The target was a DUF6477 family protein from Shimia.

Target sequence: MQDILAKLDRLNRPRLLVRAAKAGATEYARDQDLRRHISHRNLPQYSEALSYLYELENTVDQQRRNGSAAYSIVKHIDLLIAMLGEAQLLRATQSF

Starting nanobody, numbered sequentially rather than by an antibody scheme: EVQLVESGGGLVQAGGSLRLSCVASGIDISDGWMAWYRQPPGNERDWVATILGPVKLYADSVKGRFTVSRDNAKNTLYLQMNSLEPEDTATYYCWDHDNDIWGQGTLVTVSS

Co-folded model of the target and the binder:
């Protein structure tokens, strides 16, 4: 079973999307940025949140590739921001 | 104006089934990112199911019992609930992630 961080390291997305998401993640706040995607009472742990977002981001990227009318670049960037933010937090808990 | 309206809730005995509907107006929910949440009495809102395009995700507590689906022609989101248990008692809400719009909820009560 593959580690979620390893799965994220293998993601291949257009450079413009990655650059925008990295810029947005510099001021990442779970209570704001993650709650756009997960509206639980208590936010899930970092790895659980990542697994959920990873599944949905893959579908959003397929919509981009297919030219779906449902696709929004702004929402895709918001999703990538949350994924990068959660990944950074997860890594921080593993390296202290 | 933009609205999500849930219906189909009610009282049902354990083991029974219900189908919830969420009718959207003022927005097109086709292939979009939609979800069902529920709020049990005296508790906070919990995630139930998510649909985005062809992908469907479920909370572990409902996997195999609940099915989320969408009828694009009717602009309607559904939640088919089978093998209902008393712990499924809650107000169920639909949510349009992309527009951040919630319905008003429909109450489901599962009696033993």
């Amino acid at each position: 079973m593959q580690d979620i961080l390893a799965k994220l390291d293998r993601l291949n997305r257009p450079r413009l999307l990655v650059r925008a998401a990295k810029a947005g993640a510099t001021e990442y706040a779970r209570d704001q940025d993650l709650r756009r995607h997960i509206s639980h009472r208590n936010l899930p742990q970092y790895s659980e949140a990542l697994s959920y977002l990873y599944e949905l981001e893959n579908t959003v990227d397929q919509q981009r590739r297919n030219g779906s009318a449902a696709y929004s670049i702004v929402k895709h960037i918001d999703l990538l921001i949350a994924m990068l933010g959660e990944a950074q937090l997860l890594r921080a808990t593993q390296s202290f | 104006e933009v609205q999500l309206v849930e219906s189909g809730g009610g009282l049902v005995q354990a083991g029974g089934s219900l189908r919830l509907s969420c009718v959207a107006s003022g927005i097109d929910i086709s292939d979009g990112w939609m979800a069902w949440y529920r709020q049990p009495p005296g508790n906070e809102r919990d995630w139930v199911a998510t649909i985005l395009g062809p992908v469907k995700l479920y909370a572990d507590s409902v996997k195999g019992r609940f099915t989320v689906s969408r009828d694009n022609a009717k602009n309607t989101l559904y939640l088919q609930m089978n093998s209902l248990e008393p712990e499924d008692t809650a107000t169920y809400y639909c949510w349009d992630h992309d527009n951040d719009i919630w319905g008003q909820g429909t109450l489901v009560t599962v009696s033993s």

All structures and binding effects described here were predicted by a model, and experiments might show something different.

## Mutant 1: V55N + L57I

The predicted effect of V55N + L57I was strongly negative, and the starting design remained the incumbent, the best design so far. In the binder's CDR2, V55 had rested against target T59, and L57 against target Y52, E55 and L56, all on a helix. The mutant could not be placed reliably on the target. A polar amide at 55 or branching nearer the backbone at 57 may have spoiled the fit, but the two effects could not be separated.

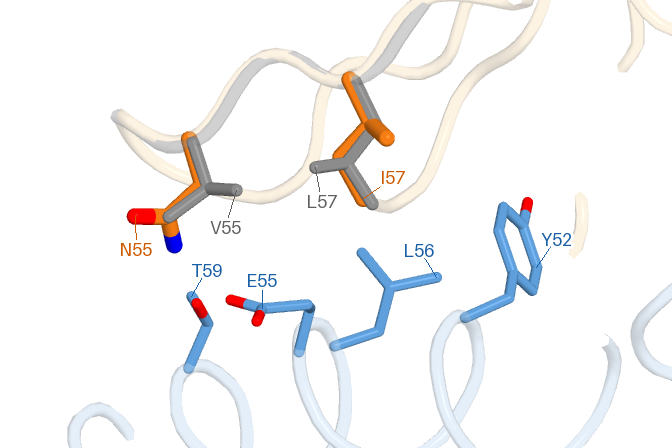
V55N + L57I laid onto the incumbent's pose, with old side chains gray, new ones orange, and target Y52, E55, L56 and T59 blue. Dashes in these pictures mark polar contacts in a single prediction; a bond that most other predictions lack is treated as absent in the text.

## Mutant 2: W95Q

With W95Q, predicted affinity fell sharply. The CDR3 tryptophan had packed against target H37, whereas the glutamine mutant had no dependable binding pose. A flexible amide probably could not replace the broad, flat surface that an indole offers a histidine ring.

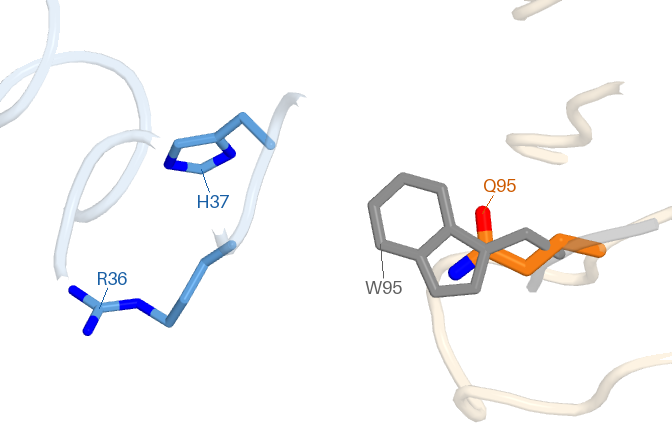
W95Q beside target R36 and H37.

## Mutant 3: W95H

W95H was heavily disfavored by the calculation. Histidine kept an aromatic ring at the position that had met target H37, yet no convincing complex emerged. Together with the glutamine result, this suggested that the site needed the size or hydrophobicity of tryptophan, and that aromaticity alone was insufficient.

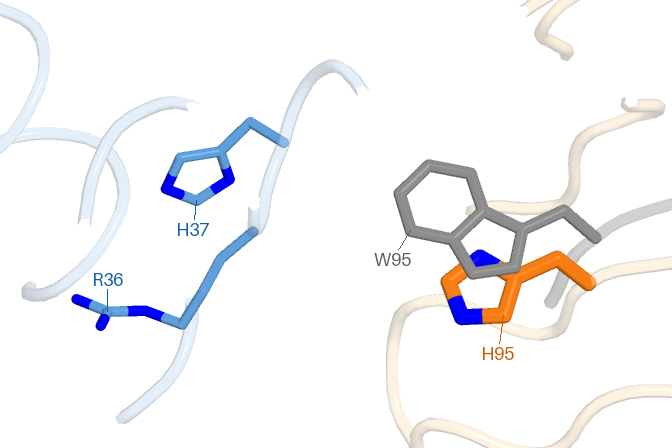
W95H beside target R36 and H37.

## Mutant 4: H97R

H97R caused a large fall in predicted affinity. In CDR3, H97 had hydrogen-bonded to the backbone of target R36 and had both bonded to and packed against target H37. With arginine, the binder's placement became uncertain. The longer, positively charged side chain was probably unable to reproduce the compact ring's geometry.

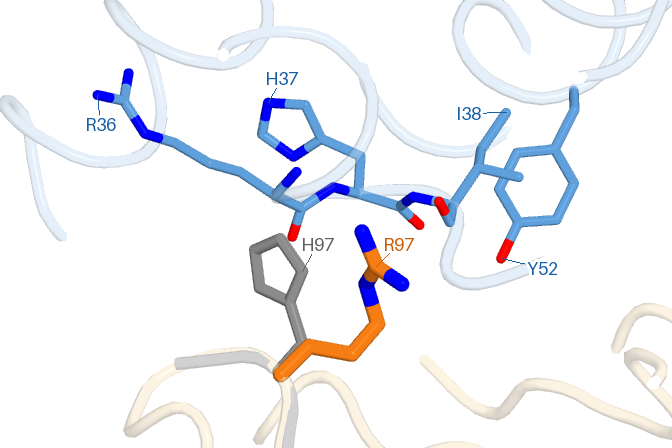
H97R laid onto the incumbent's pose, with target R36, H37, I38 and Y52.

## Mutant 5: W33R

The calculation strongly disfavored W33R. This CDR1 tryptophan had covered a largely nonpolar patch formed by target H37, L56 and L79, and the mutant gave no trustworthy pose. Burying a charge against leucines is costly, which may have compounded the loss of the ring.

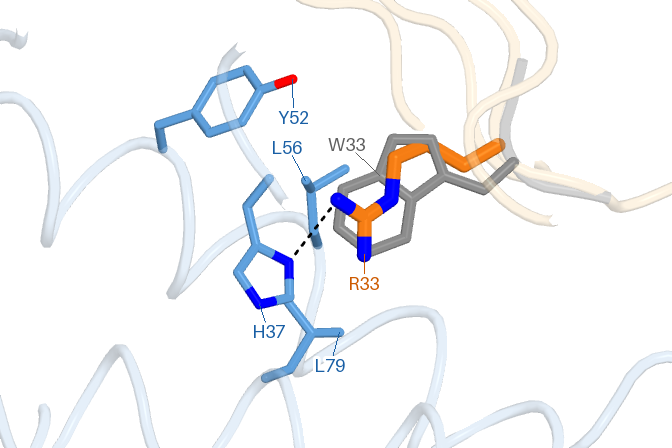
W33R with target H37, Y52, L56 and L79.

## Mutant 6: L52E

For L52E, the predicted effect was large and negative. Binder L52, in CDR2, had lain against target L56 and T59, but the model could not settle on a complex with glutamate there. A carboxylate would likely have had to shed water at this spot without an opposite charge to compensate.

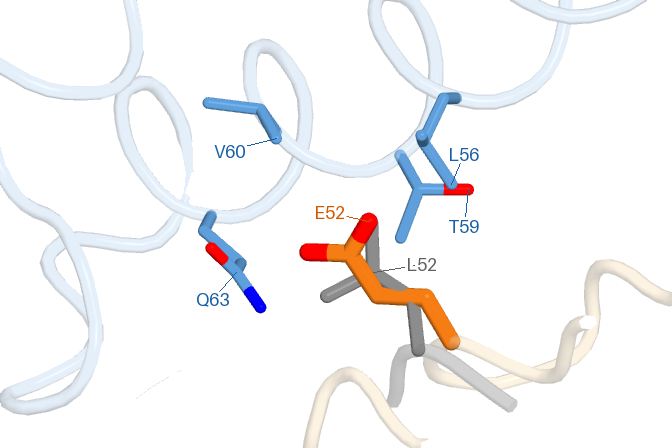
L52E with target L56, T59, V60 and Q63.

## Mutant 7: P54T

Predicted affinity rose with P54T, and this mutant became the incumbent. The CDR2 proline had only grazed target T59, and threonine made no persistent target contact. Elsewhere, binder framework residue Y37 gained a hydrogen bond to target H40. Releasing proline's backbone constraint may have let the binder seat itself differently, although the local contacts did not explain the gain.

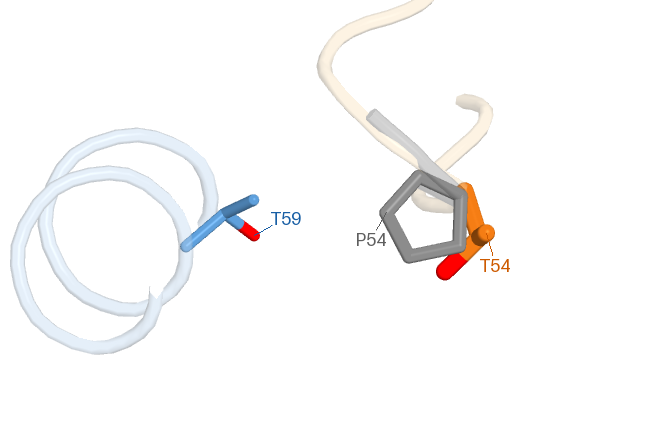
P54T near target T59.

## Mutant 8: D98E

Against the new incumbent, D98E was strongly disfavored by the calculation. D98 in CDR3 had packed against target K75 and hydrogen-bonded to it through its own backbone. Glutamate preserved the charge, but the complex was no longer reliably modelled. The extra methylene apparently mattered, pointing to a requirement for shape or loop conformation.

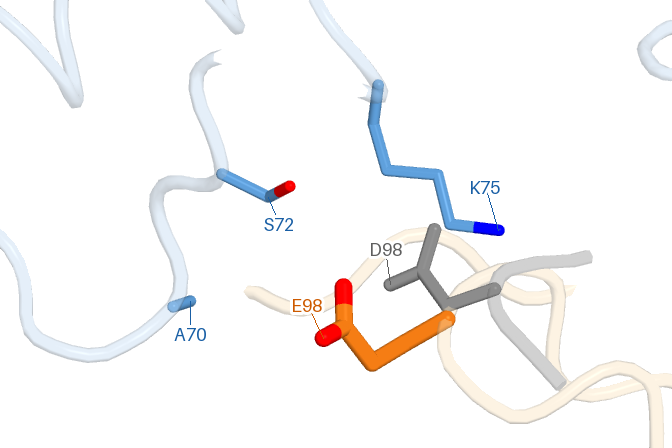
D98E with target A70, S72 and K75.

## Mutant 9: L52T

Predicted affinity fell steeply with L52T. Leucine's packing against target L56 and T59 gave way to an undetermined pose. Since threonine is uncharged, charge alone could not account for both this result and that of L52E. More plausibly, both lacked leucine's well-fitted nonpolar surface.

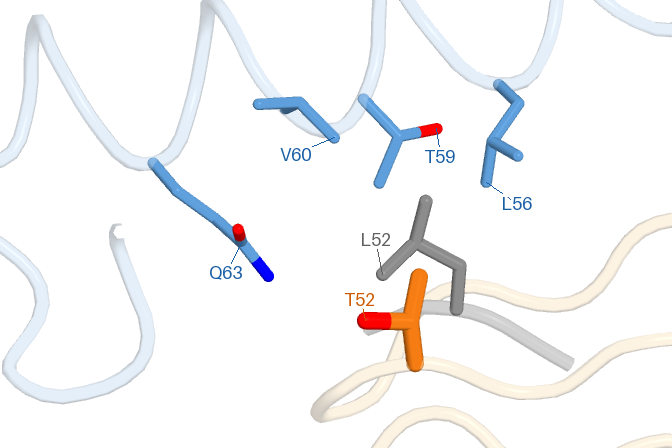
L52T with target L56, T59, V60 and Q63.

## Mutant 10: D31Y

D31Y had a strongly negative predicted effect. In CDR1, D31 had hydrogen-bonded through its backbone to target Q63, and the mutant could not be positioned with confidence. Tyrosine has the same backbone groups, so the old contact did not directly explain the loss. Its bulk may have crowded the interface or reshaped the loop.

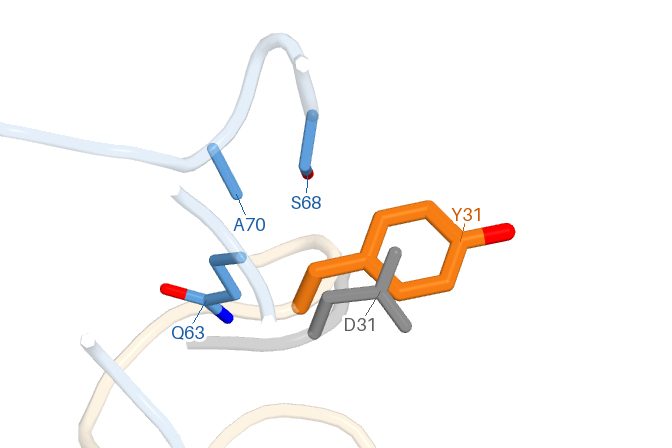
D31Y with target Q63, S68 and A70.

## Mutant 11: W33F

With W33F, predicted affinity fell far below the incumbent's. Phenylalanine retained aromatic, nonpolar character where tryptophan had met target H37, L56 and L79, but no reliable pose remained. Read alongside W33R, this suggested that spanning the patch took the whole indole.

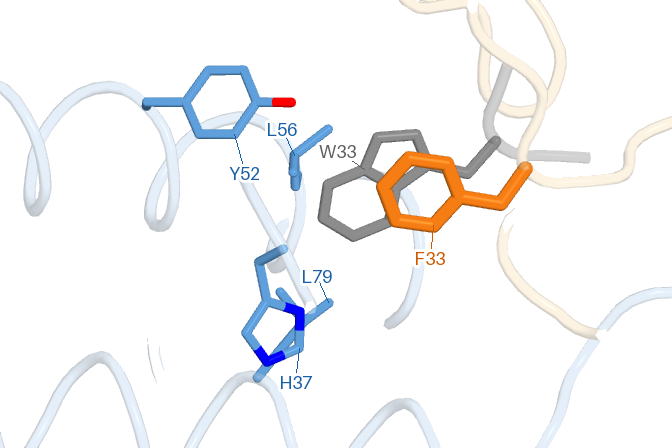
W33F with target H37, Y52, L56 and L79.

## Mutant 12: T50V + L57E

The calculation disfavored T50V + L57E by a wide margin. In CDR2, T50 had hydrogen-bonded to target Y52 and packed against target Y52 and L56, while binder L57 had touched those residues and target E55. The mutant's binding mode was unresolved. Valine removed the hydroxyl, and glutamate introduced a negative charge at a position beside target E55. Either change, or both, could have been responsible.

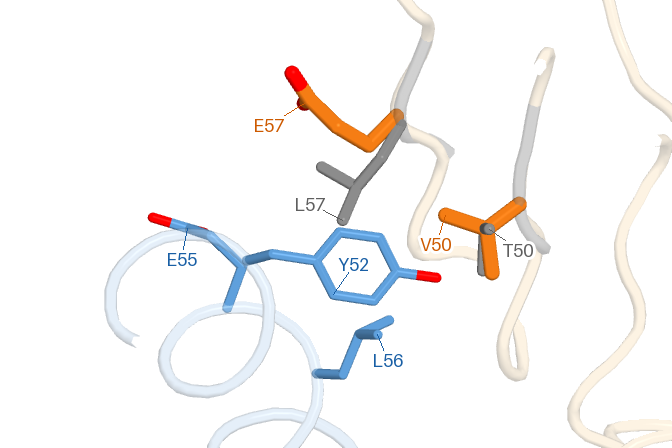
T50V + L57E laid onto the incumbent's pose, with target Y52, E55 and L56.

## Mutant 13: V55A + L57V

V55A + L57V brought a large fall in predicted affinity. Both changes shortened CDR2 side chains that had reached the target helix, at T59 and at Y52, E55 and L56 respectively, and no credible complex was found. Lost packing was a plausible cause. Every replacement of binder L57 so far had fared badly, but each had come with a second change, so its own role remained uncertain.

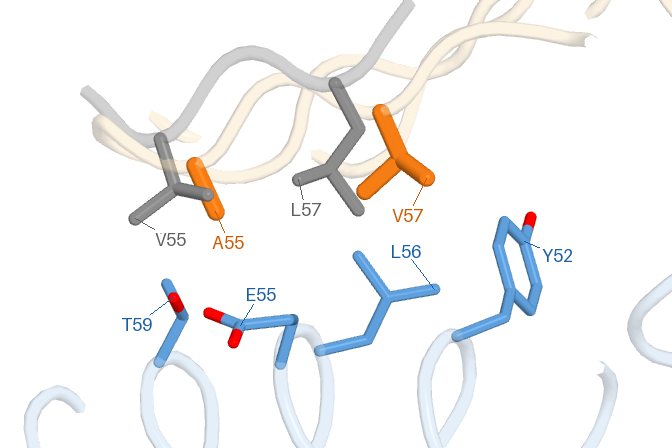
V55A + L57V with target Y52, E55, L56 and T59.

## Mutant 14: K56M + N99R

The predicted effect of K56M + N99R was positive, and both changes joined P54T in the incumbent. Neither position 56 in CDR2 nor position 99 in CDR3 had a consistent target contact, before or after. The contacts therefore offered no explanation, and neither change could be credited alone. The pair removed a positive charge from one loop and added one to another, so an indirect electrostatic or conformational effect was possible.

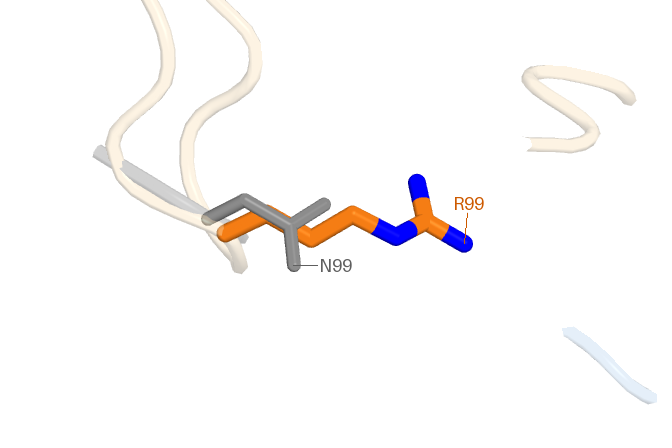
N99R, with no target residue close enough to be drawn.

## Mutant 15: V55T

V55T was favored by the calculation and was carried into the incumbent. By this stage, the CDR2 valine only brushed target T59, whereas threonine formed a hydrogen bond to it. Threonine has nearly the shape of valine, with a hydroxyl in place of a methyl group. It probably helped by giving the polar target residue a partner without requiring more room.

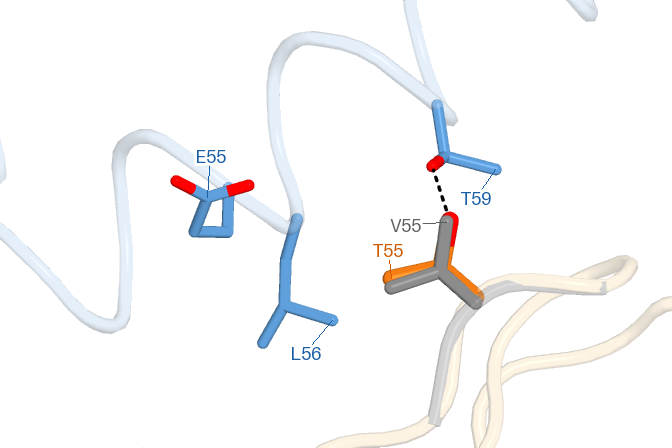
V55T with target E55, L56 and T59.

## Mutant 16: L52F

Predicted affinity fell markedly with L52F. Phenylalanine kept leucine's contacts with target L56 and T59 and also reached target V60 and Q63. However, the hydrogen bonds from the binder's D31 backbone to target Q63 and from binder Y37 to target H40 disappeared. The ring may have shifted the binder, so that added local packing came at a cost elsewhere. With glutamate and threonine also disfavored, the site seemed to need both leucine's size and its nonpolar character.

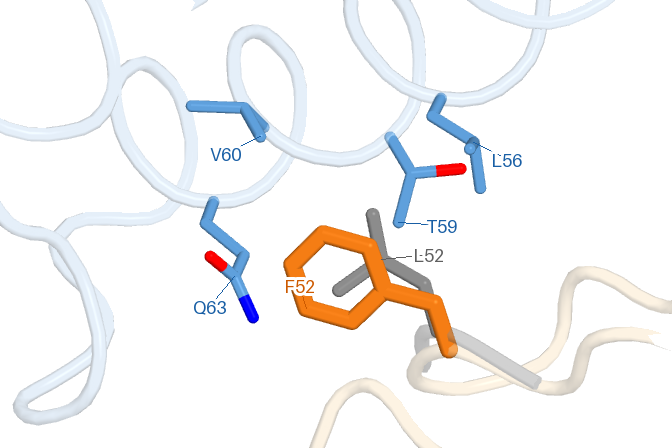
L52F with target L56, T59, V60 and Q63.

## Mutant 17: D98L

The predicted effect of D98L was sharply negative. Leucine still lay against target K75, but the backbone hydrogen bond to that residue was gone. Target H40 also lost its hydrogen bond with binder Y37 and its packing with binder W47. Glutamate had kept aspartate's charge and leucine roughly its shape, so the position probably needed a side chain both short and acidic.

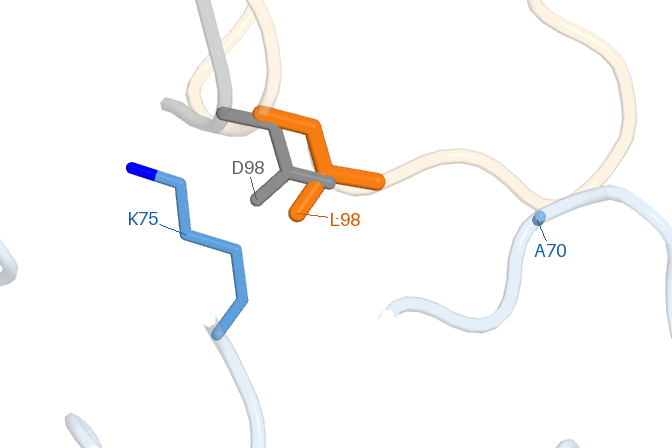
D98L with target A70 and K75.

## Mutant 18: G32Y

G32Y was strongly disfavored by the calculation. The CDR1 glycine had made only glancing contact with target A70. Tyrosine packed against that residue, and binder W33 gained contact with target Y52, but binder Y37 lost its hydrogen bond to target H40. As with L52F, added bulk may have disturbed the seating of the wider interface. The loop may also have depended on glycine's backbone freedom.

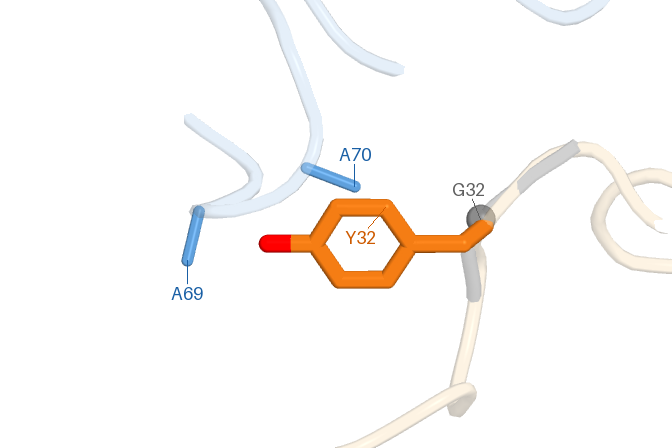
G32Y with target A69 and A70.

## The final design

The best design was mutant 15, which carried P54T + V55T + K56M + N99R. Its predicted affinity was far above that of the starting nanobody, and its interface was modelled with confidence.

Final sequence: EVQLVESGGGLVQAGGSLRLSCVASGIDISDGWMAWYRQPPGNERDWVATILGTTMLYADSVKGRFTVSRDNAKNTLYLQMNSLEPEDTATYYCWDHDRDIWGQGTLVTVSS

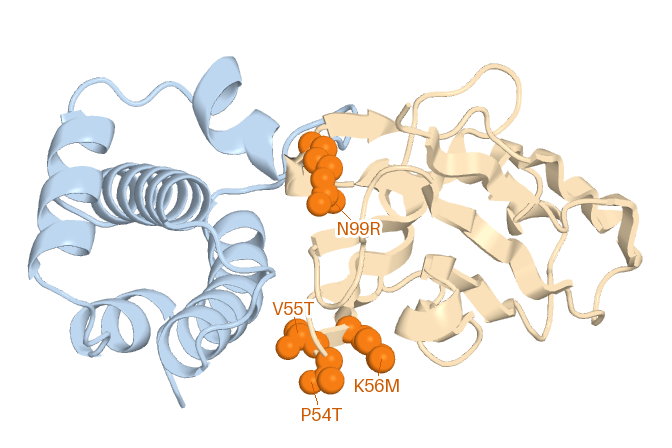
The whole final complex, with the target pale blue, the binder pale orange, and the side chains changed by P54T + V55T + K56M + N99R as orange spheres.

## What this target wanted from a binder

Along the target helix bearing Y52, E55, L56 and T59, the predictions favored closely fitted nonpolar side chains accompanied by small hydrogen-bonding ones. On the binder, that meant leucine at 52 and threonine at 55. Binder T50 and L57 also belonged to this surface, although they were changed only in pairs.

Around target H37, the predictions favored tryptophans at binder positions 33 and 95 and histidine at 97. Aspartate was preferred at binder positions 31 and 98, whose backbones bonded to target Q63 and K75 respectively.

The binder's framework held the target loop from S39 to N42 through Y37, E44, R45, W47 and W102, none of which was varied. The bond from binder Y37 to target H40 appeared with a favored change and vanished in several disfavored mutants, making it a possible sign of good seating. Binder T54 and the pair M56 and R99 were favored without lasting target contacts.

The predictions argued against shrinking the tryptophans at 33 and 95, putting charge against the target's leucines, or adding bulky rings at binder positions 31, 32 and 52. Even conservative replacements such as W33F and D98E were costly. The favored changes left the packed core intact, altered loop positions beside it, and turned a marginal contact into a hydrogen bond.